Target, an antitermination protein: MNAKVNNKTMDWSKLSAHQWLEQYGLWVRSTKSKVSANPLACLIDQNDTTRIRSSKVSMPCEIEDYEAVEVSKLLAAMHNDEREFLQERAWLLILKYENDWSYRTIANTHGVGKDTVRKEIDKGLAYLDGKIEALAEFDNEKKSR

Starting design, a helical minibinder of 69 residues: SDLLAEIQAVAERLKDAPDERLQTNYRELLELIPLQREYAGDPEKVAIIMQMFDEVIDRAYIIETYELN

Backbone model:
Amino acid sequence: MNAKVNNKTMDWSKLSAHQWLEQYGLWVRSTKSKVSANPLACLIDQNDTTRIRSSKVSMPCEIEDYEAVEVSKLLAAMHNDEREFLQERAWLLILKYENDWSYRTIANTHGVGKDTVRKEIDKGLAYLDGKIEALAEFDNEKKSR
Amino acid sequence: SDLLAEIQAVAERLKDAPDERLQTNYRELLELIPLQREYAGDPEKVAIIMQMFDEVIDRAYIIETYELN
Repeated sequence: MNAKVNNKTMDWSKLSAHQWLEQYGLWVRSTKSKVSANPLACLIDQNDTTRIRSSKVSMPCEIEDYEAVEVSKLLAAMHNDEREFLQERAWLLILKYENDWSYRTIANTHGVGKDTVRKEIDKGLAYLDGKIEALAEFDNEKKSR
Repeated sequence: SDLLAEIQAVAERLKDAPDERLQTNYRELLELIPLQREYAGDPEKVAIIMQMFDEVIDRAYIIETYELN
């Protein structure tokens, strides 16, 4: 079989859940999915707000397409879990990391306090940290064969 | 409605934070204070200032929770 190996090995161990989702969000906004999503550029370009500068800390997207796809699959699996509390937490993670919503916007949209949103996102990240640790262990076993 | 007081309260909390990224966030909040004083009567500009404020405080929370040792 002469096919190029299309299964680059994901190294889940290199980042935490927070870091993977942060990179995934950057990937979505800066590369393949520029859908209506340049709100920071719009804010910066508004001349009526001439003295207001962007305060958002930027970082480069350092993950590749195949890694972003794997993070997307992990998040989708959580969002499609049969347990409703995981579905709900996955949705908050999508709003926070993929859509780049503030905790205030998420809280207002759901009619809850910001602390509730933060706590539920923290629980979602802890769940994904556990899943990532298991995935990283599996990958290491494959490498040692 | 009391956005200026919110900005000032978070700035005071971050003033002496030892982490350099949190000090950057503190300085960003200091820049928002005069803007909010100047534009408090302009709802469109206040909405932009609030969005910038939310970005700073969310980043500060993330640093404090997930990125400090």

The site combined helices and a loop of the target, with charged residues such as Lys96, Arg104 and Asp122 alongside His18, Tyr103 and Leu125. The starting binder met it through helix 3, and also leaned on the target stretch from Leu43 to Lys56 with helices 2 and 3. All structures and changes in binding described here were computed, and none was measured.

## Candidate 1: D54Q

D54Q ranked far worse than the starting design, which served as the first template. Asp54, on binder helix 3, had rested against target Arg104 and formed a salt bridge with it. Glutamine can hydrogen bond but has no charge, so losing that pairing probably explained the drop, although the variant could not be placed reliably.

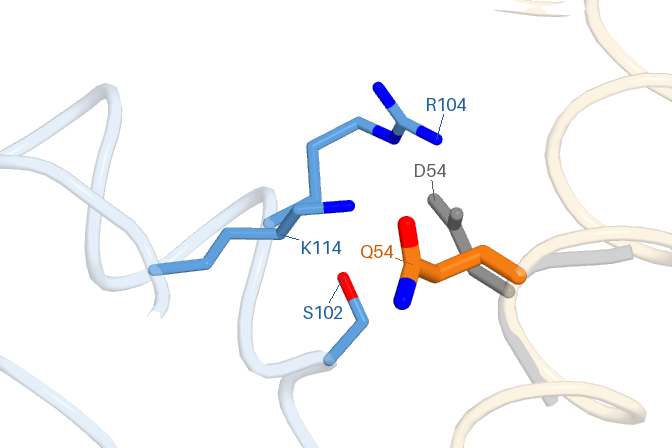
D54Q laid onto the template's pose, with the old side chain in gray, the new one in orange, and target Ser102, Arg104 and Lys114 in blue. Dashes in these pictures mark polar contacts in a single prediction; only those that persist from model to model count as bonds in the text.

## Candidate 2: N25H+Q51D

With N25H+Q51D, predicted affinity was lower than the template's. Binder Asn25, on helix 2, had made no consistent contact, and Gln51, on helix 3, had only grazed target Leu40. The variant's position was uncertain, and these sparse contacts neither explained the loss nor singled out one mutation.

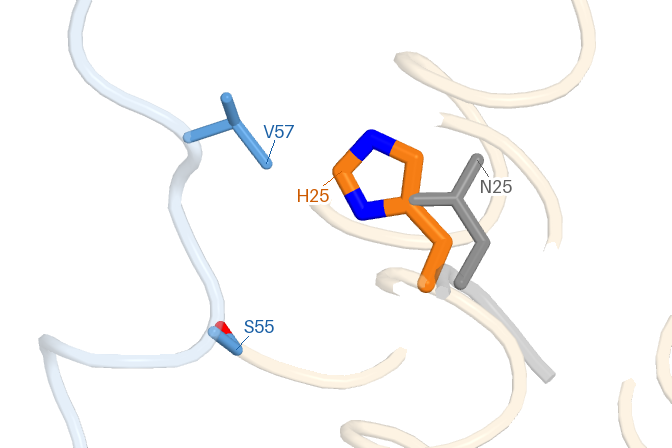
N25H with target Ser55 and Val57.

## Candidate 3: E38K

The charge reversal E38K ranked worse than the template. Glu38, on binder helix 2, had no regular partner on the target, and no dependable complex emerged with lysine. The contacts left this result unexplained.

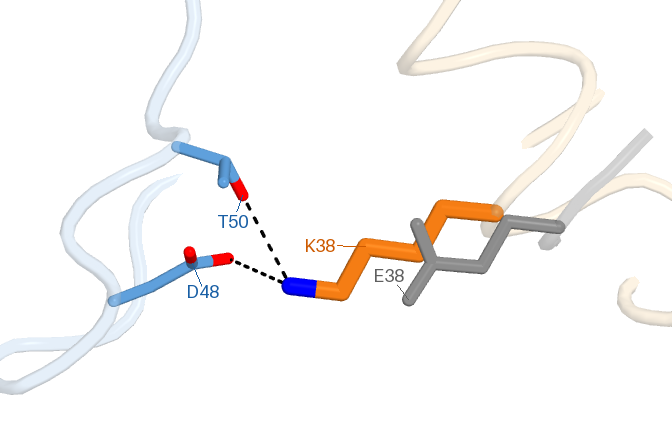
E38K shown with target Asp48 and Thr50.

## Candidate 4: E6Y

E6Y gave a far lower predicted affinity than the template. Glu6, on binder helix 1, had been just within reach of target Arg104. The variant had no clear placement, but a bulky, neutral ring may have given up an electrostatic attraction, which can act without close packing.

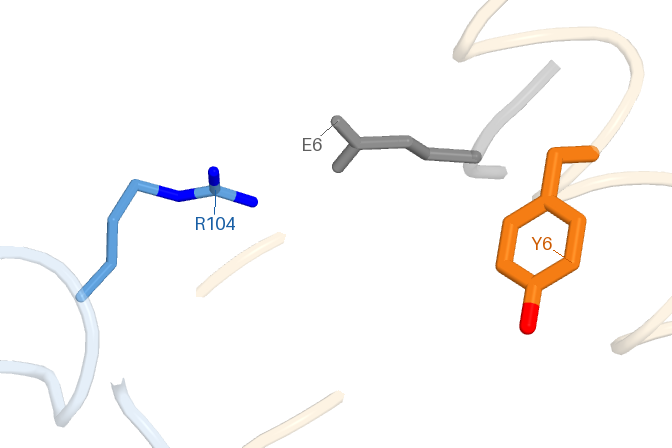
E6Y superimposed on the template's pose, with target Arg104.

## Candidate 5: M52R+D54T

The pair M52R+D54T ranked far worse than the template. On binder helix 3, Met52 had lain against target Ile52, while Asp54 had paired with target Arg104. Arginine put a charge at a hydrophobic contact and threonine removed one from a salt bridge. Either could have hurt, and the modelled complex was too uncertain to tell, though the result agreed with D54Q.

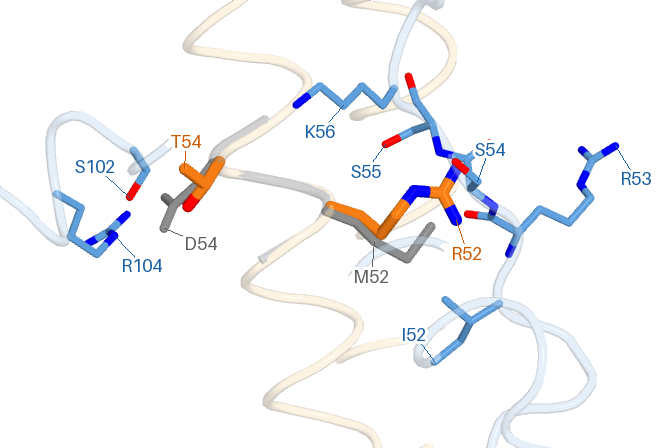
M52R+D54T laid onto the template's pose, with target Ile52, Lys56, Ser102 and Arg104 among the residues drawn.

## Candidate 6: I48G+Y66F

Predicted affinity for I48G+Y66F was lower than for the template. Binder Ile48 had touched target Leu43, and binder Tyr66 had nestled against target His18 and Leu125 while hydrogen bonding to Asp122. Glycine removes a side chain and could loosen helix 3, and phenylalanine lacks the hydroxyl for that hydrogen bond. No reliable structure was obtained, and the two possible costs could not be separated.

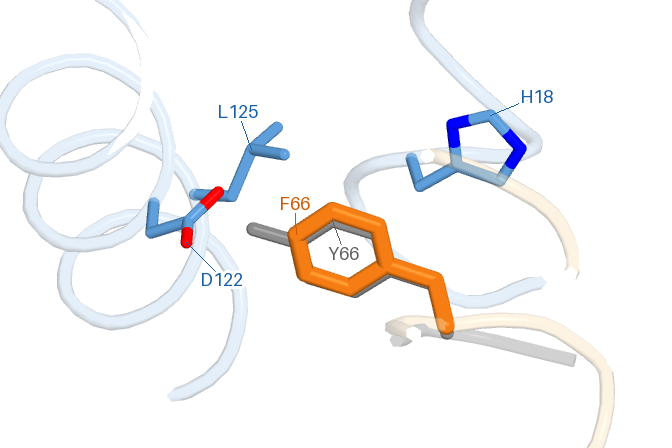
Y66F with target His18, Asp122 and Leu125.

## Candidate 7: E67R

E67R ranked far worse than the template. Near the end of binder helix 3, Glu67 had hydrogen bonded to target His18 while lying close to the like charge of target Glu22. Arginine might have relieved that repulsion, yet it yielded no convincing complex. The bond to histidine perhaps mattered more than the nearby charge.

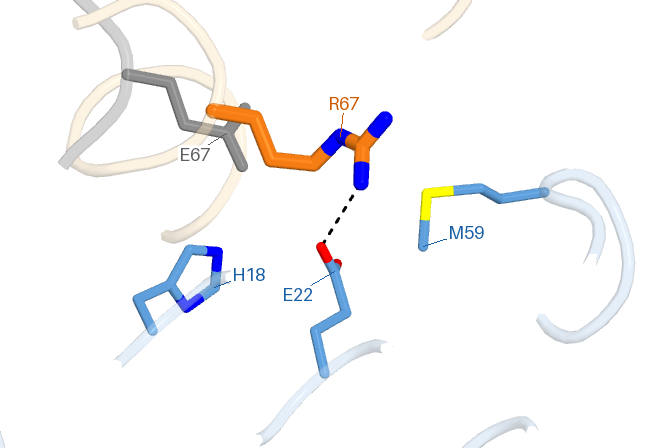
E67R alongside target His18, Glu22 and Met59.

## Candidate 8: Q51D+E55R

Q51D+E55R ranked better than the starting design and became the template. On binder helix 3, Glu55 had lain against target Lys56, whereas Arg55 formed a salt bridge with Asp100 in the target loop. Binder Asp51 had no stable contact in place of glutamine's light touch on target Leu40. The binder also shifted, and its Glu28 no longer packed against target Ser55. The new salt bridge was a plausible source of the gain, but this candidate alone could not divide the credit.

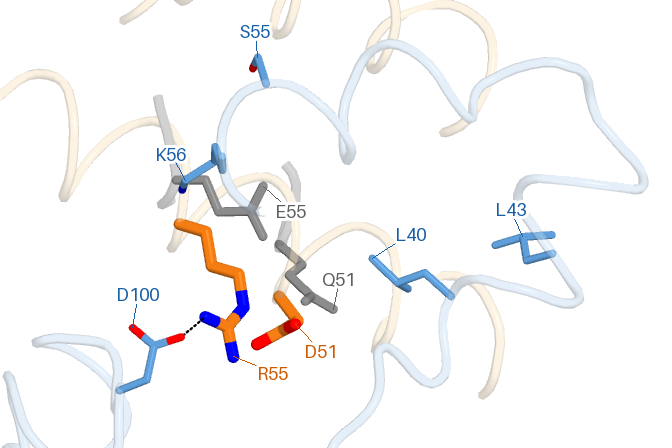
Q51D+E55R with target Leu40, Leu43, Ser55, Lys56 and Asp100.

## Candidate 9: R55E

The reversion R55E left predicted affinity far lower than the new template's. It replaced the binder's partner for target Asp100 with a like charge, and the binding position became uncertain. Because binder Asp51 stayed, this comparison isolated Arg55 as important, most likely for its pairing with the loop aspartate.

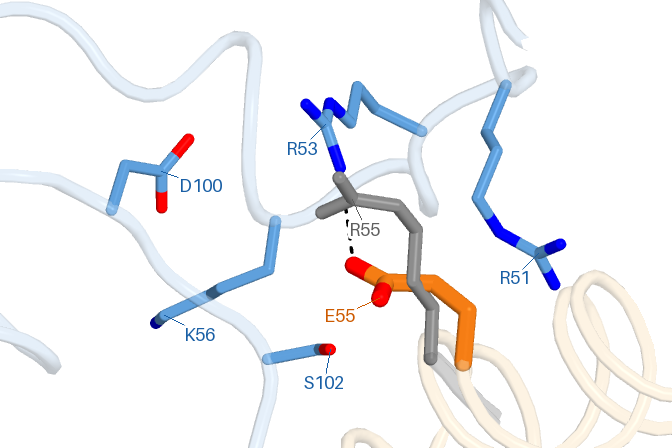
R55E with target Arg51, Arg53, Lys56, Asp100 and Ser102.

## Candidate 10: Y66T

Against the template, Y66T ranked worse. The small threonine on binder helix 3 kept none of tyrosine's contacts with target His18, Asp122 and Leu125, presumably for lack of reach. Elsewhere, binder Asp58 and Ile62 gained packing against target Lys96 and Tyr103 respectively, while binder Arg59 lost its salt bridge to target Glu22. The added packing apparently did not make up for the losses.

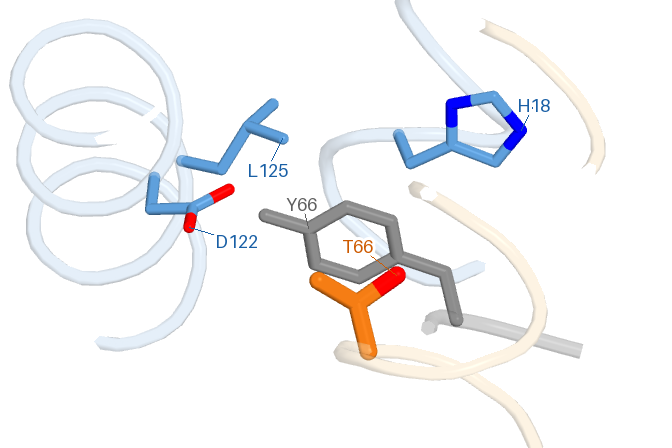
Y66T shown with target His18, Asp122 and Leu125.

## Candidate 11: E31A+Y61F

E31A+Y61F had a far lower predicted affinity than the template. Glu31, on binder helix 2, had merely brushed target Arg51 and Ile52. Tyr61, on helix 3, had packed against target Tyr103 and Arg118 and hydrogen bonded to Asp122. Losing its hydroxyl was a reasonable explanation, but the complex was poorly defined and a cost from E31A could not be excluded.

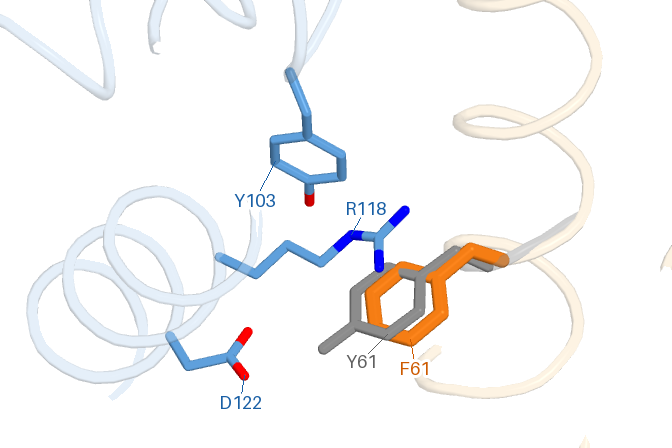
Y61F with target Tyr103, Arg118 and Asp122.

## Candidate 12: E28F+Y61W

Combining two aromatic mutations, E28F+Y61W ranked far worse than the template. Glu28, on binder helix 2, had only skimmed target Ser55 and Lys56. At binder position 61, the larger tryptophan may have fitted poorly against target Tyr103 and Arg118, and it had no hydroxyl to offer Asp122. With two changes and no trustworthy placement, the cause remained open.

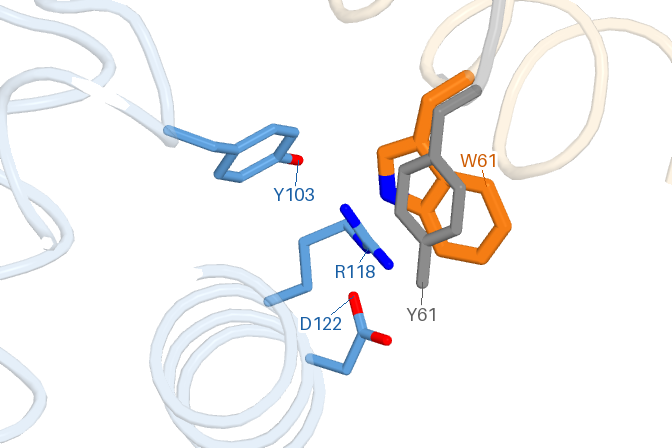
Y61W superimposed on the template's pose, with target Tyr103, Arg118 and Asp122.

## Candidate 13: V56D

With V56D, predicted affinity fell far below the template's. Val56, on binder helix 3, had only marginal contact with target Lys56, too little to explain the drop, and the variant could not be positioned with confidence. A charge in place of a hydrophobic side chain may have disturbed the binder's own packing.

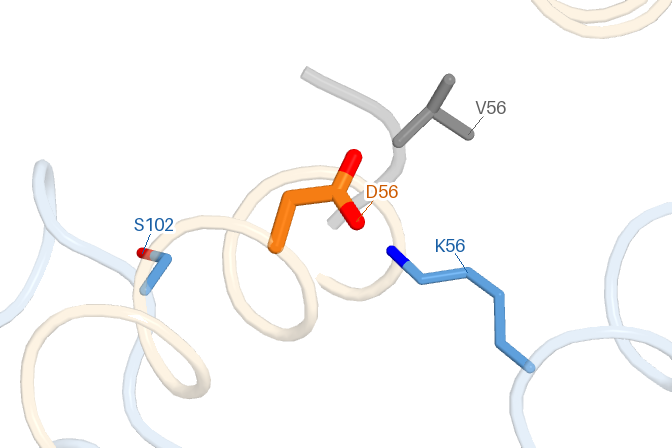
V56D laid onto the template's pose, with target Lys56 and Ser102.

## Candidate 14: D54N+D58I

D54N+D58I ranked far worse than the template. Binder Asp54 had paired with target Arg104. One helical turn along, Asp58 had formed a salt bridge with target Lys96, rested against Ser102 and Tyr103, and hydrogen bonded to the Tyr103 backbone. No reliable complex was predicted. Neutralizing both acids probably removed these charge pairings, and an isoleucine side chain cannot hydrogen bond, but each mutation's share was unknown.

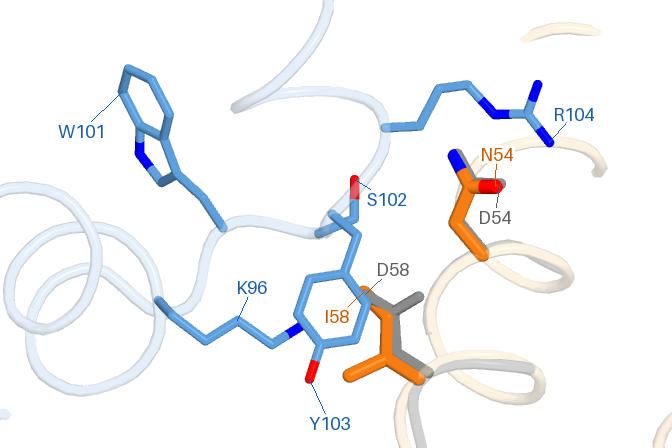
D54N+D58I overlaid on the template's pose, with target Lys96, Trp101, Ser102, Tyr103 and Arg104.

## Candidate 15: I62Q

I62Q gave a higher predicted affinity than the template and was carried forward with Q51D+E55R. On binder helix 3, glutamine lay against target His18, as isoleucine had. The binder shifted, adding packing between its Asp58 and target Lys96 and between its Tyr66 and target Asp122. A flexible, polar side chain may have suited this polar patch and let its neighbors settle closer.

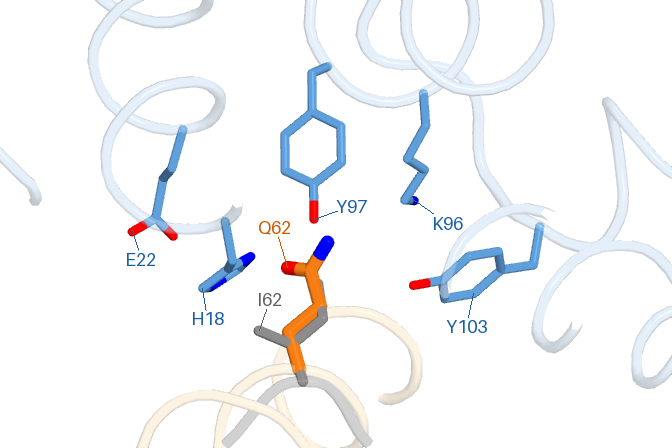
I62Q with target His18, Glu22, Lys96, Tyr97 and Tyr103.

## Candidate 16: D51Q

The reversion D51Q ranked far worse than the updated template, so Asp51 stayed. This helix 3 residue had only a glancing contact with target Leu40, and the glutamine variant had no well-defined placement. The aspartate therefore mattered in this background, for reasons the contacts did not reveal.

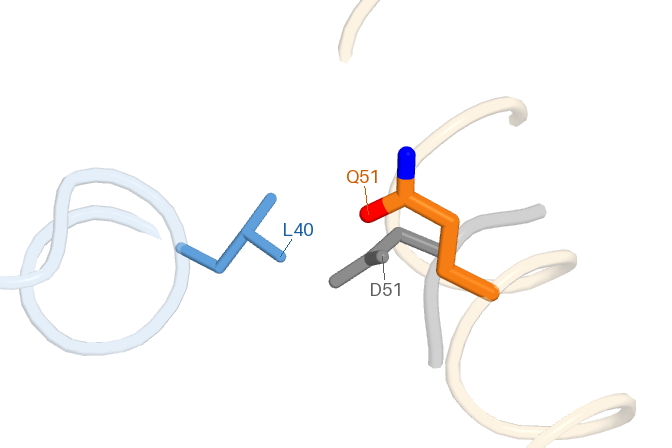
D51Q shown with target Leu40.

## Candidate 17: I57E

I57E ranked better than the template and was kept. Ile57, on binder helix 3, had scarcely reached target Lys114, whereas Glu57 formed salt bridges with both Lys114 and Arg118. The gain probably came from offering these basic side chains a complementary charge where there had been only hydrocarbon.

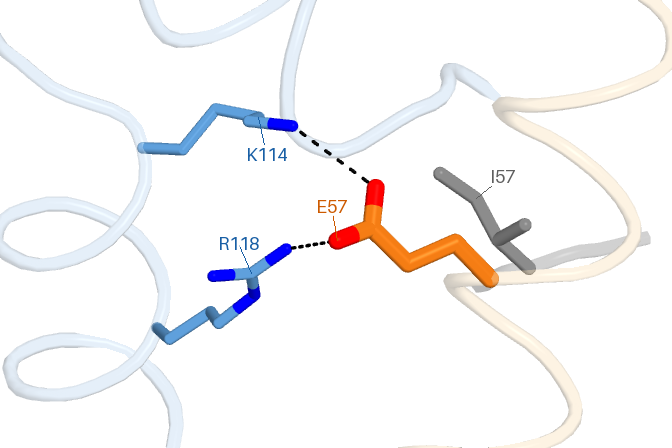
I57E with target Lys114 and Arg118.

## The best design and what the target favored

The highest-ranked sequence: SDLLAEIQAVAERLKDAPDERLQTNYRELLELIPLQREYAGDPEKVAIIMDMFDRVEDRAYQIETYELN

This design carried Q51D+E55R+I57E+I62Q and ranked far better than the start, with a confidently predicted interface.

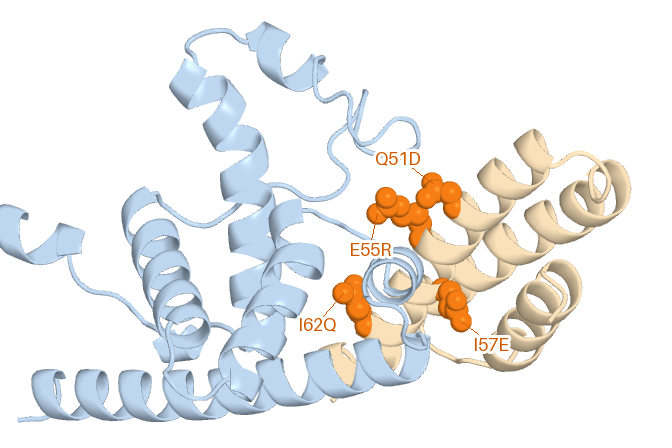
The whole final complex, with the target in pale blue, the binder in pale orange, and side chains that differ from the start as orange spheres.

The predictions favored a binder whose helix 3 matched the target's charges locally. That meant acids at binder positions 54, 57 and 58, facing target Arg104, the Lys114 and Arg118 pair, and Lys96 respectively, with arginine at 55 facing target Asp100. In the final model, binder Met50 also lay against target Arg104, and Glu6 reached from helix 1 to form salt bridges with target Arg104 and Lys114.

Further along helix 3, the favored residues combined packing with polar groups. Binder Tyr61 rested on target Tyr103 and Arg118, binder Tyr66 rested on target His18 and Leu125, and both hydrogen bonded to target Asp122. Glutamine at 62 and glutamate at 67 were preferred beside target His18.

The predictions argued against neutralizing binder Asp54, reversing the charge at 55 or 67, or shrinking Tyr66. Replacing Asp58 or Tyr61 also looked unfavorable, though each was changed only together with another position. Little contact did not make a position free to change: the rankings favored keeping binder Glu38, Asp51 and Val56 as well.